Interviewer: The target is Cofilin-1B from Dictyostelium discoideum: MSSGIALAPNCVSTFNDLKLGRKYGGIIYRISDDSKEIIVDSTLPAGCSFDEFTKCLPENECRYVVLDYQYKEEGAQKSKICFVAWCPDTANIKKKMMATSSKDSLRKACVGIQVEIQGTDASEVKDSCFYEKCTKI

The starting antibody Fv, numbered sequentially along each chain, is: VH: EVQLVQSGAEVKKPGESLKISCKGSGYSFTDNAIGWVRQMPGKGLEWMGLIFPYFSQTEYSPSFQGQVTISADKSITTAYLQWSSLKASDTAMYYCARTYYLFGFAFDSWGQGTLVTVSS VL: DIVMTQTPLSSPVTLGQPASISCRSSQSLLENNGYYALSWLQQRPGQPPRLLIYEASNRASGVPDRFSGSGAGTDFTLKISRVEAEDVGVYYCMQTFDDPYTFGGGTKVEIK

Predicted starting complex, target first:
């Protein structure tokens, strides 16, 4: 019997480096090629641009992203930690089922997420989508 | 306990529309795909397609693309198979079945079947 | 499309004797996780299909241990070590490696 998909040992520590240490502006997670773990795929530097983030989203594969989203509201600089579930329409349906079923284990382990975004195409992960969610509180 | 309960047998005439149902219970409906399987009288099993309700995403076998519509209503945990215009060749037993990634995407739970008879 | 070829088409068996059913796929069913996307279904007369074996060799819940699955790559086998009267029916292999998902043609097991 197949076991569920576990978190690789560094998933939470990398998240805490972003949240508490300000080491990263974003973290890209994926399900490992052997489908046994959620792993850290790559990181984005502190202060990364929104365009740098969107370039990390593959057209045909699922990802989870933690993004320290920077924005201005009424002249004030603000940020919120966003969790993005990227499951593009063109991704393999079996991969989407795995990603959907495994999302909560990562999401719950990343304590301090303020906003959650589900993305299936580029229009759902535009800067304006993040801004709207973050300003609604 | 996983259960899939299908709507009752149907007797129809060619050209009529039909929508049959498959209600799932005992599991996370939105996290699991429901497939539809046709069995013509005295014949084997044919995969028609499936729906992943979380995204309302459907996949169709090429043999059935454009011939049927697969849909779901998440609020009542029910999947549907629908014809706009039935043909006599649609006479068959129709099964729904659940697939789950922890079982290698095998169809681990099956409905009881819905017999559809189309005759003039 | 992955073609699934089952042999034999019919397997008449004396009660208590073994039965063996072969399934061959037109391409490898090996997933990246090291498991095969191959399952075996049993359909008793007048009943819906029932999952017996998943991932080539894992018995589903409630399936007696006289049923076993084996194989690798493109060649898979379902064995019934001692056929009982309740084992009469049609057995199908099915691949869930790639869409469209496809079934073998079925093997009828019956008592001589």
């Amino acid at each position: 019997m197949s076991s569920g998909i576990a978190l690789a040992p560094n998933c939470v520590s990398t998240f805490n480096d972003l949240k508490l240490g300000r080491k990263y502006g974003g973290i890209i997670y994926r399900i490992s090629d052997d489908s046994k773990e959620i792993i850290v795929d790559s990181t984005l530097p502190a202060g990364c641009s929104f365009d740098e983030f969107t370039k990390c989203l593959p057209e045909n594969e699922c990802r989870y992203v933690v993004l320290d989203y920077q924005y201005k509201e009424e002249g004030a600089q603000k940020s919120k930690i966003c969790f993005v579930a990227w499951c593009p329409d063109t991704a393999n349906i079996k991969k989407k089922m795995m990603a959907t079923s495994s999302k909560d284990s990562l999401r719950k382990a990343c304590v301090g997420i303020q906003v959650e975004i589900q993305g299936t195409d580029a229009s759902e992960v535009k800067d304006s989508c993040f801004y709207e969610k973050c300003t609604k509180i | 306990e996983v259960q899939l309960v299908q709507s009752g047998a149907e007797v129809k005439k060619p050209g009529e529309s039909l929508k049959i149902s498959c209600k799932g219970s005992g599991y996370s409906f939105t996290d699991n795909a429901i497939g539809w399987v046709r069995q013509m009288p005295g014949k084997g099993l044919e995969w028609m397609g499936l729906i992943f309700p979380y995204f309302s995403q459907t996949e169709y076998s090429p043999s059935f693309q454009g011939q049927v519509t697969i849909s779901a209503d998440k609020s009542i945990t029910t999947a549907y198979l629908q014809w706009s215009s039935l043909k006599a060749s649609d006479t068959a037993m129709y099964y729904c079945a659940r697939t789950y990634y922890l079982f290698g995407f095998a169809f681990d739970s099956w409905g009881q079947g819905t017999l559809v008879t189309v005759s003039s | 499309d992955i073609v699934m070829t089952q042999t034999p088409l019919s397997s008449p068996v004396t009660l208590g004797q073994p039965a063996s059913i072969s399934c061959r796929s037109s391409q490898s069913l090996l997933e990246n996780n090291g498991y095969y996307a191959l399952s075996w279904l049993q359909q008793r007369p007048g009943q819906p299909p029932r999952l017996l074996i998943y991932e080539a060799s894992n018995r589903a819940s409630g399936v007696p241990d006289r049923f076993s699955g084996s194989g690798a790559g493109t060649d898979f086998t379902l064995k019934i070590s001692r056929v009982e009267a309740e084992d009469v029916g049609v057995y199908y292999c099915m691949q869930t490696f790639d869409d469209p998902y496809t079934f073998g043609g079925g093997t009828k097991v019956e008592i001589k």

All structures and binding effects here are computational predictions, not measurements.

What do heavy-chain D31N and L102G do?

Designer: Asp31 grazes target Thr100 and Ser101, and Leu102 the target's N-terminus. Predicted affinity is essentially unchanged, so the start remains the current lead. Asn31 gains a backbone hydrogen bond with target Ser101, without evident net benefit.

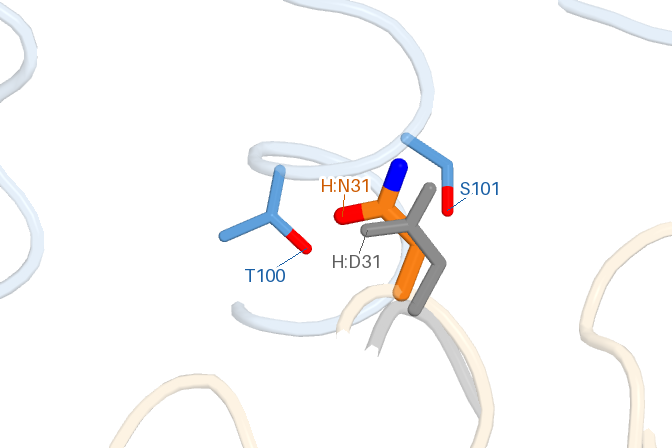
Heavy-chain D31N (old side chain gray, new orange) with target Thr100 and Ser101 (blue). The close-ups each come from a single predicted structure, whose polar contacts are dashed; the text goes by what most predictions agree on, which may be fewer bonds.

Interviewer: And heavy-chain Y101H with light-chain F97R?

Designer: Tyr101 rests against target Ile5, Met98 and Ser101, while Phe97 has a backbone hydrogen bond with target Lys94. Predicted affinity is lower. His101 turns to target Ser3 and Arg97 loses that bond, probably loosening the hold on the target's helix.

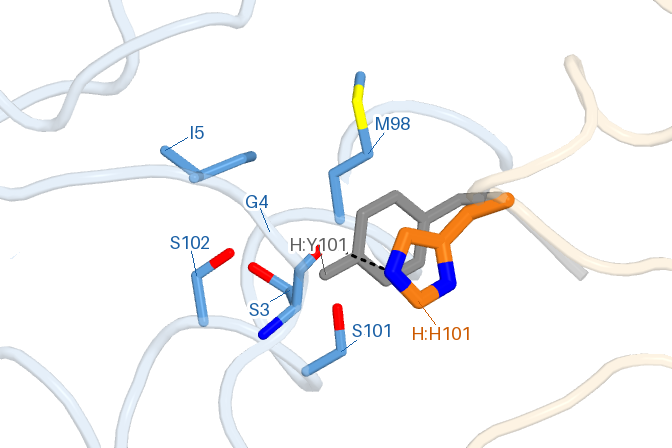
Heavy-chain Y101H with target Ser3, Ile5 and Met98.

Interviewer: What about heavy-chain F103I with light-chain N32Y, N33Y and Y54V?

Designer: Phe103 has no lasting contact, the asparagines skim the target's Asp34 loop, and Tyr54 meets target Met1. This candidate is far inferior by the score. The new tyrosines lie against that loop, but light-chain hydrogen bonds to target Ser2 and Lys94 disappear, which may cost more.

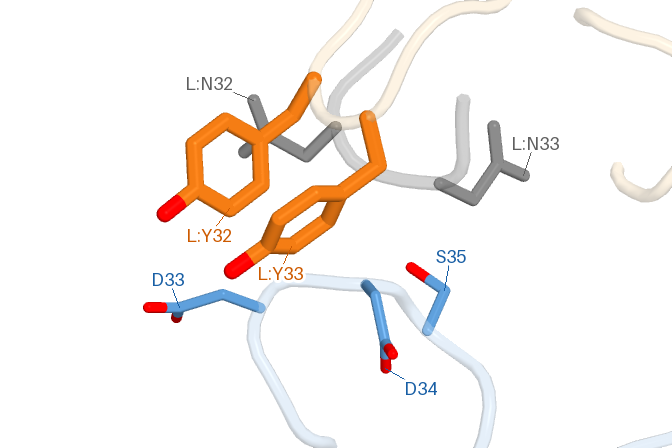
Light-chain N32Y and N33Y with target Asp33 and Asp34.

Interviewer: Heavy-chain S28N, Q57D and G104S, plus light-chain N58S?

Designer: Only Gln57 is really engaged, touching target Ile93 and hydrogen-bonding to Lys96. Predicted affinity drops. Asp57 forms a salt bridge with that lysine, but contacts elsewhere with target Ile93 and Met98 vanish, perhaps outweighing it.

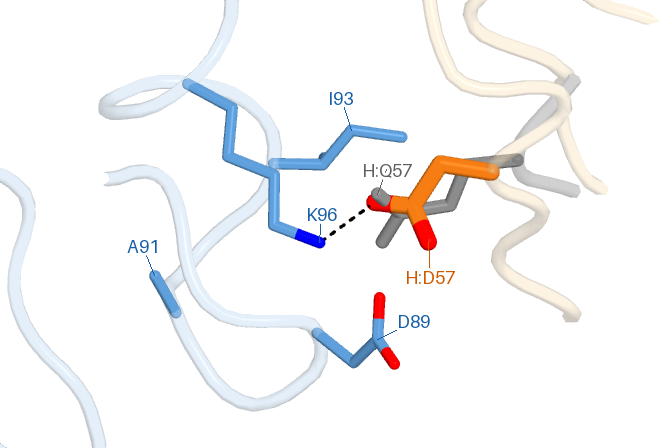
Heavy-chain Q57D with target Ile93 and Lys96.

Interviewer: How about heavy-chain Q57E, L102N, F103V and F105Y?

Designer: Besides Gln57, the main contact is Phe105, against target Lys94 and Met97. The result is inferior by the score. Glu57 pairs with target Lys96 and Tyr105 adds a hydrogen bond, so the contacts don't readily explain it.

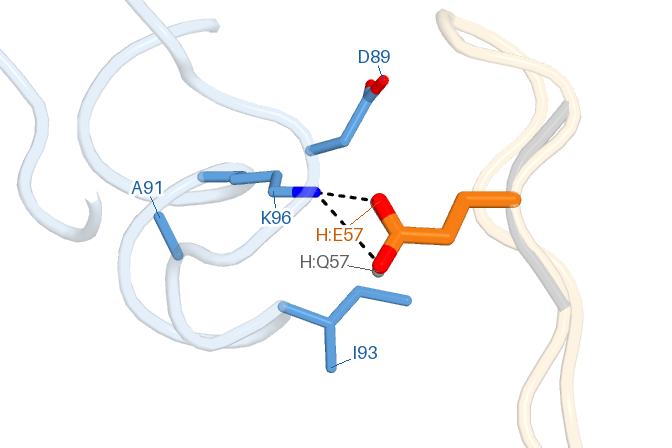
Heavy-chain Q57E with target Ile93 and Lys96.

Interviewer: And heavy-chain F55N with light-chain N32Y, N58L and Y101E?

Designer: Phe55 covers target Cys87, Lys96, Gln118 and Thr120; the others make only glancing contact. Predicted affinity is much lower. No reliable binding arrangement emerges, leaving the cause unclear.

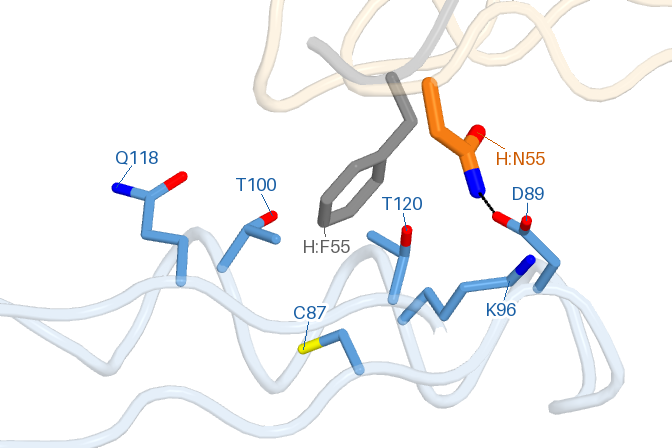
Heavy-chain F55N with target Cys87, Lys96 and Thr120.

Interviewer: What comes of heavy-chain D31N, N32Y, F52L and Y101P?

Designer: Phe52 spans target Ile93, Lys96, Met97 and Thr100, and Tyr101 meets the same helix. Asp31 and Asn32 hardly engage. Predicted affinity is higher, and this becomes the current lead.

Asn31 hydrogen-bonds with target Thr100, Ser101 and Asp104, and Tyr32 leans on that serine. Leu52 keeps most of the old contacts, while Pro101 sits against target Met97, Met98 and Ser101. Smaller nonpolar side chains may let the loops fit the helix more closely, though no replacement can take sole credit.

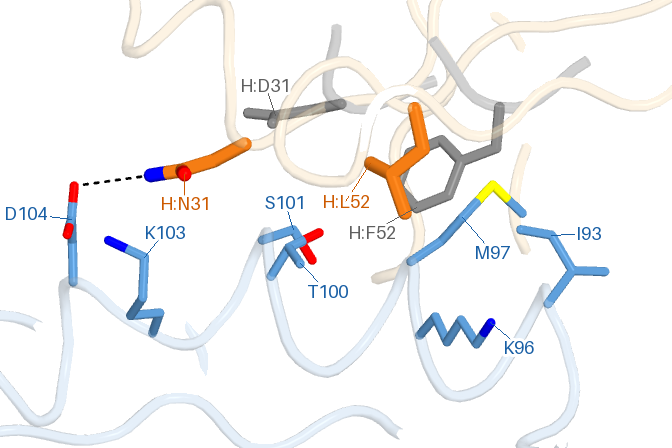
Heavy-chain F52L and D31N with target Met97, Thr100 and Asp104.

Interviewer: From there, heavy-chain S28K and light-chain Y101E?

Designer: Ser28 now hydrogen-bonds to target Asp104, and Tyr101 brushes target Lys94 and Met97. The pair is inferior by the score. Lys28 forms a salt bridge with the aspartate but nears target Lys108, while Glu101 disengages. Repulsion or thinner packing on the helix could be responsible.

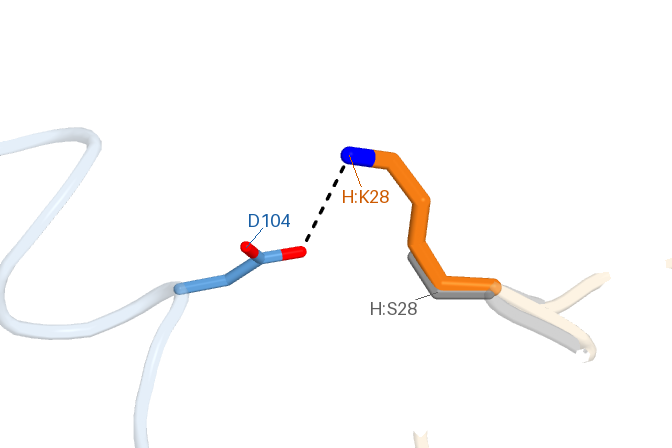
Heavy-chain S28K with target Asp104.

Interviewer: Heavy-chain T30A, F55N and L102G, with light-chain Y35D?

Designer: Phe55 touches target Cys87, Thr100 and Thr120, and Leu102 now covers target Gly4, Ile5 and Met98. The others are peripheral. Predicted affinity is lower. Asn55 keeps only the Thr120 contact and Gly102 scarcely reaches the target, so lost packing is plausibly the cause.

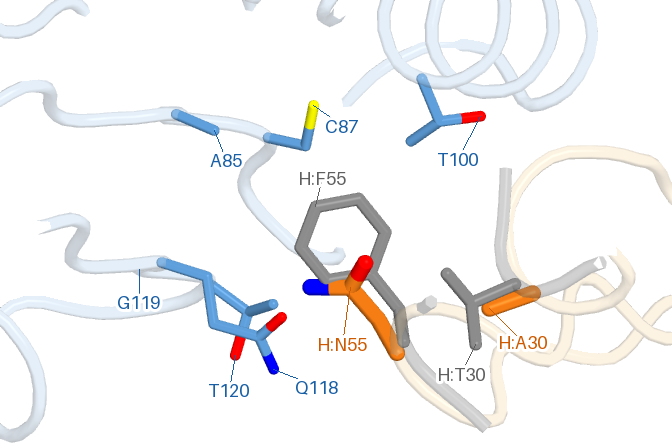
Heavy-chain F55N and T30A with target Cys87 and Thr120.

Interviewer: What about heavy-chain Y54Q, E59T, T99Y and P101E?

Designer: Tyr54 bridges the target's helix and strands, Glu59 touches target Ile93, and Thr99 and Pro101 share target Met97. This candidate is inferior by the score. Gln54 covers less surface, and Glu101 bonds to target Ser101 but leaves Met97. A charge probably suits this oily patch poorly.

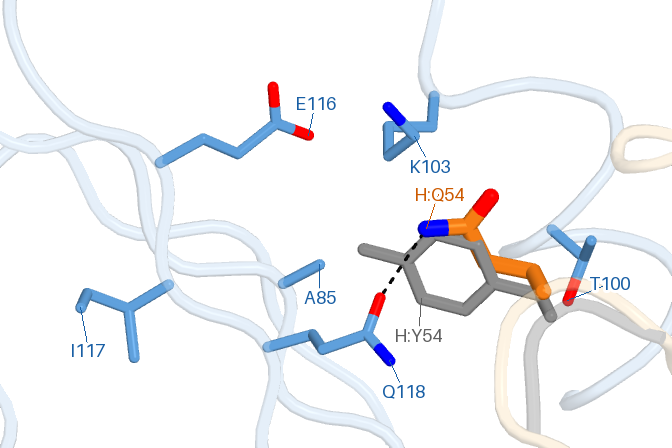
Heavy-chain Y54Q with target Ala85, Thr100 and Gln118.

Interviewer: And heavy-chain F55R and Q57D, with light-chain N33T and Y35D?

Designer: Phe55 lies on target Cys87, Gln57 bonds to target Lys96, and the light-chain pair borders the target's Asp34 loop. Predicted affinity is slightly lower. Arg55 and Asp57 form salt bridges with target Glu124 and Lys96, respectively, but repulsion between Asp57 and target Asp89 may offset them.

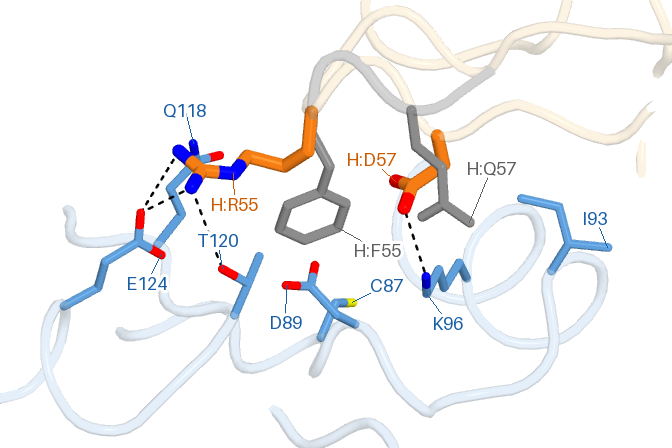
Heavy-chain F55R and Q57D with target Asp89, Lys96 and Glu124.

Interviewer: How do heavy-chain L102P and F105G fare?

Designer: Both old residues touch target Met98, and Phe105 also covers target Lys94 and Met97. Predicted affinity falls. Pro102 makes a backbone hydrogen bond with target Ser3 and Gly105 holds nothing, suggesting the lost hydrophobic bulk matters.

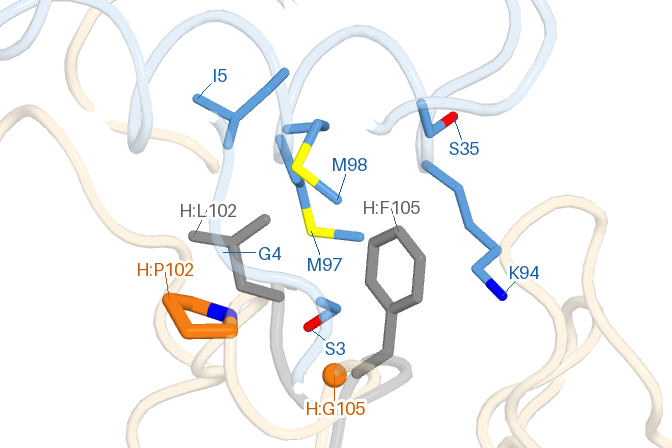
Heavy-chain L102P and F105G with target Lys94, Met97 and Met98.

Interviewer: Heavy-chain T99V and G104S, plus light-chain N33S and F97Y?

Designer: Thr99, Asn33 and Phe97 contact target Met97, Asp34 and Lys94, respectively; Gly104 is free. Slightly superior by the score, this becomes the current lead. Ser33 gains a backbone hydrogen bond with target Lys36, and Tyr97 keeps the one with Lys94. Valine, nonpolar but shaped like threonine, may suit the methionine better.

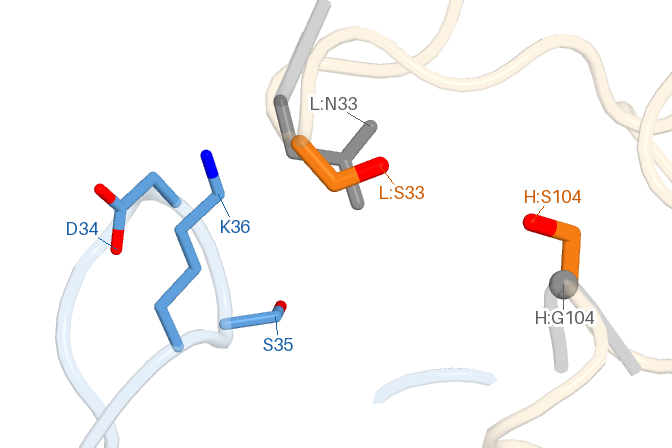
Light-chain N33S and heavy-chain G104S with target Asp34 and Lys36.

Interviewer: What do heavy-chain N31T, L50F, L52T and Q57E bring?

Designer: Asn31 bonds to target Lys103 and Asp104, both leucines touch target Met97, and Gln57 bonds to target Asp89. Predicted affinity is far lower. Thr31 loses both bonds, Thr52 covers less helix, and Glu57 pairs with target Lys96 while facing the like-charged Asp89. These costs probably add up.

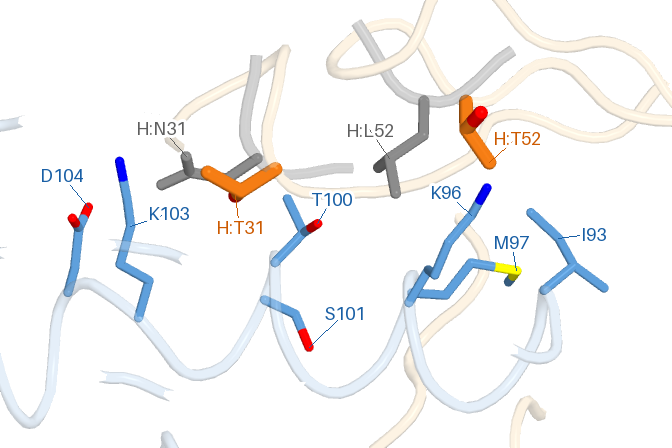
Heavy-chain N31T and L52T with target Met97, Lys103 and Asp104.

Interviewer: And heavy-chain N31E and F55K, with light-chain S33N and Y97F?

Designer: Asn31, Ser33 and Tyr97 hold the bonds just described, and Phe55 lies over target Ala85, Cys87, Gln118 and Thr120. The candidate is inferior by the score. Lys55 reaches target Glu124, but Asn33 loses its bond and Glu31 is probably repelled by target Asp104.

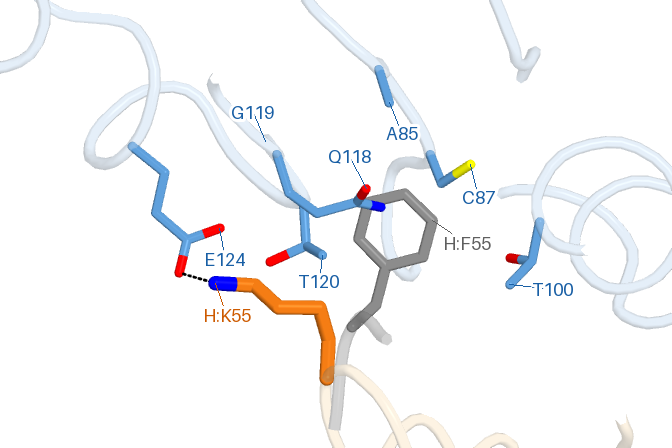
Heavy-chain F55K with target Gln118, Thr120 and Glu124.

Interviewer: What about heavy-chain F55D with light-chain Y101W?

Designer: Phe55 covers that same patch, while Tyr101 only skims target Ile93, Lys94 and Met97. Predicted affinity is slightly higher, so both replacements stay. Asp55 forms a salt bridge with target Lys96 despite nearby Asp89, and Trp101 settles against target Met97. Either could explain the gain.

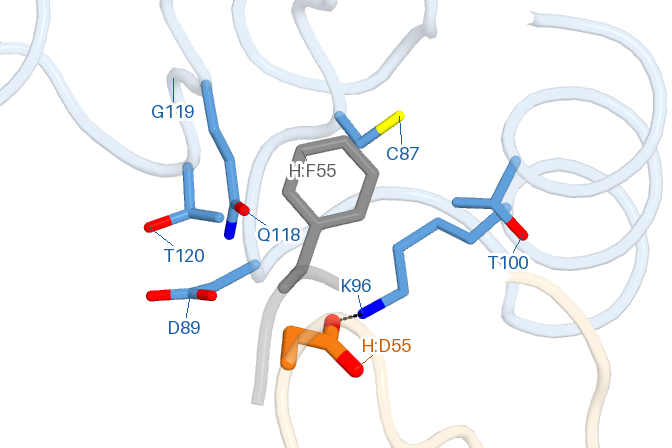
Heavy-chain F55D with target Asp89 and Lys96.

Interviewer: Which design is best overall?

Designer: That one, with far higher predicted affinity than the start. It carries heavy-chain D31N, N32Y, F52L, F55D, T99V, Y101P and G104S, and light-chain N33S, F97Y and Y101W: VH: EVQLVQSGAEVKKPGESLKISCKGSGYSFTNYAIGWVRQMPGKGLEWMGLILPYDSQTEYSPSFQGQVTISADKSITTAYLQWSSLKASDTAMYYCARVYPLFSFAFDSWGQGTLVTVSS VL: DIVMTQTPLSSPVTLGQPASISCRSSQSLLENSGYYALSWLQQRPGQPPRLLIYEASNRASGVPDRFSGSGAGTDFTLKISRVEAEDVGVYYCMQTYDDPWTFGGGTKVEIK

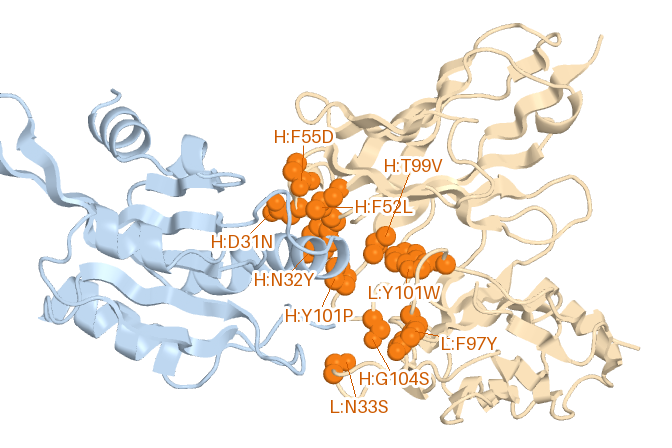
The final complex, target pale blue and binder pale orange, with changed side chains as orange spheres.

Interviewer: What does this target want from a binder?

Designer: The predictions favor nonpolar side chains around target Met97 and Met98: heavy-chain Ala33, Leu50, Leu52, Pro101 and Phe105, plus light-chain Trp101. Heavy-chain Tyr54 and Leu102 extend that packing toward the target's strands and N-terminus.

Around this core, they favor polar partners. Light-chain Glu31 and backbone bonds at light-chain positions 96 and 97 hold target Lys94. Heavy-chain Asp55 and Gln57 hold target Lys96, while heavy-chain Ser28 and Asn31 hydrogen-bond farther along the helix.

Because the replacements come in groups, the warnings are tentative: avoid acids at heavy-chain 57 or at position 101 of either chain, glutamate at heavy-chain 31, and glycine at heavy-chain 105. A new salt bridge alone is no assurance of higher predicted affinity.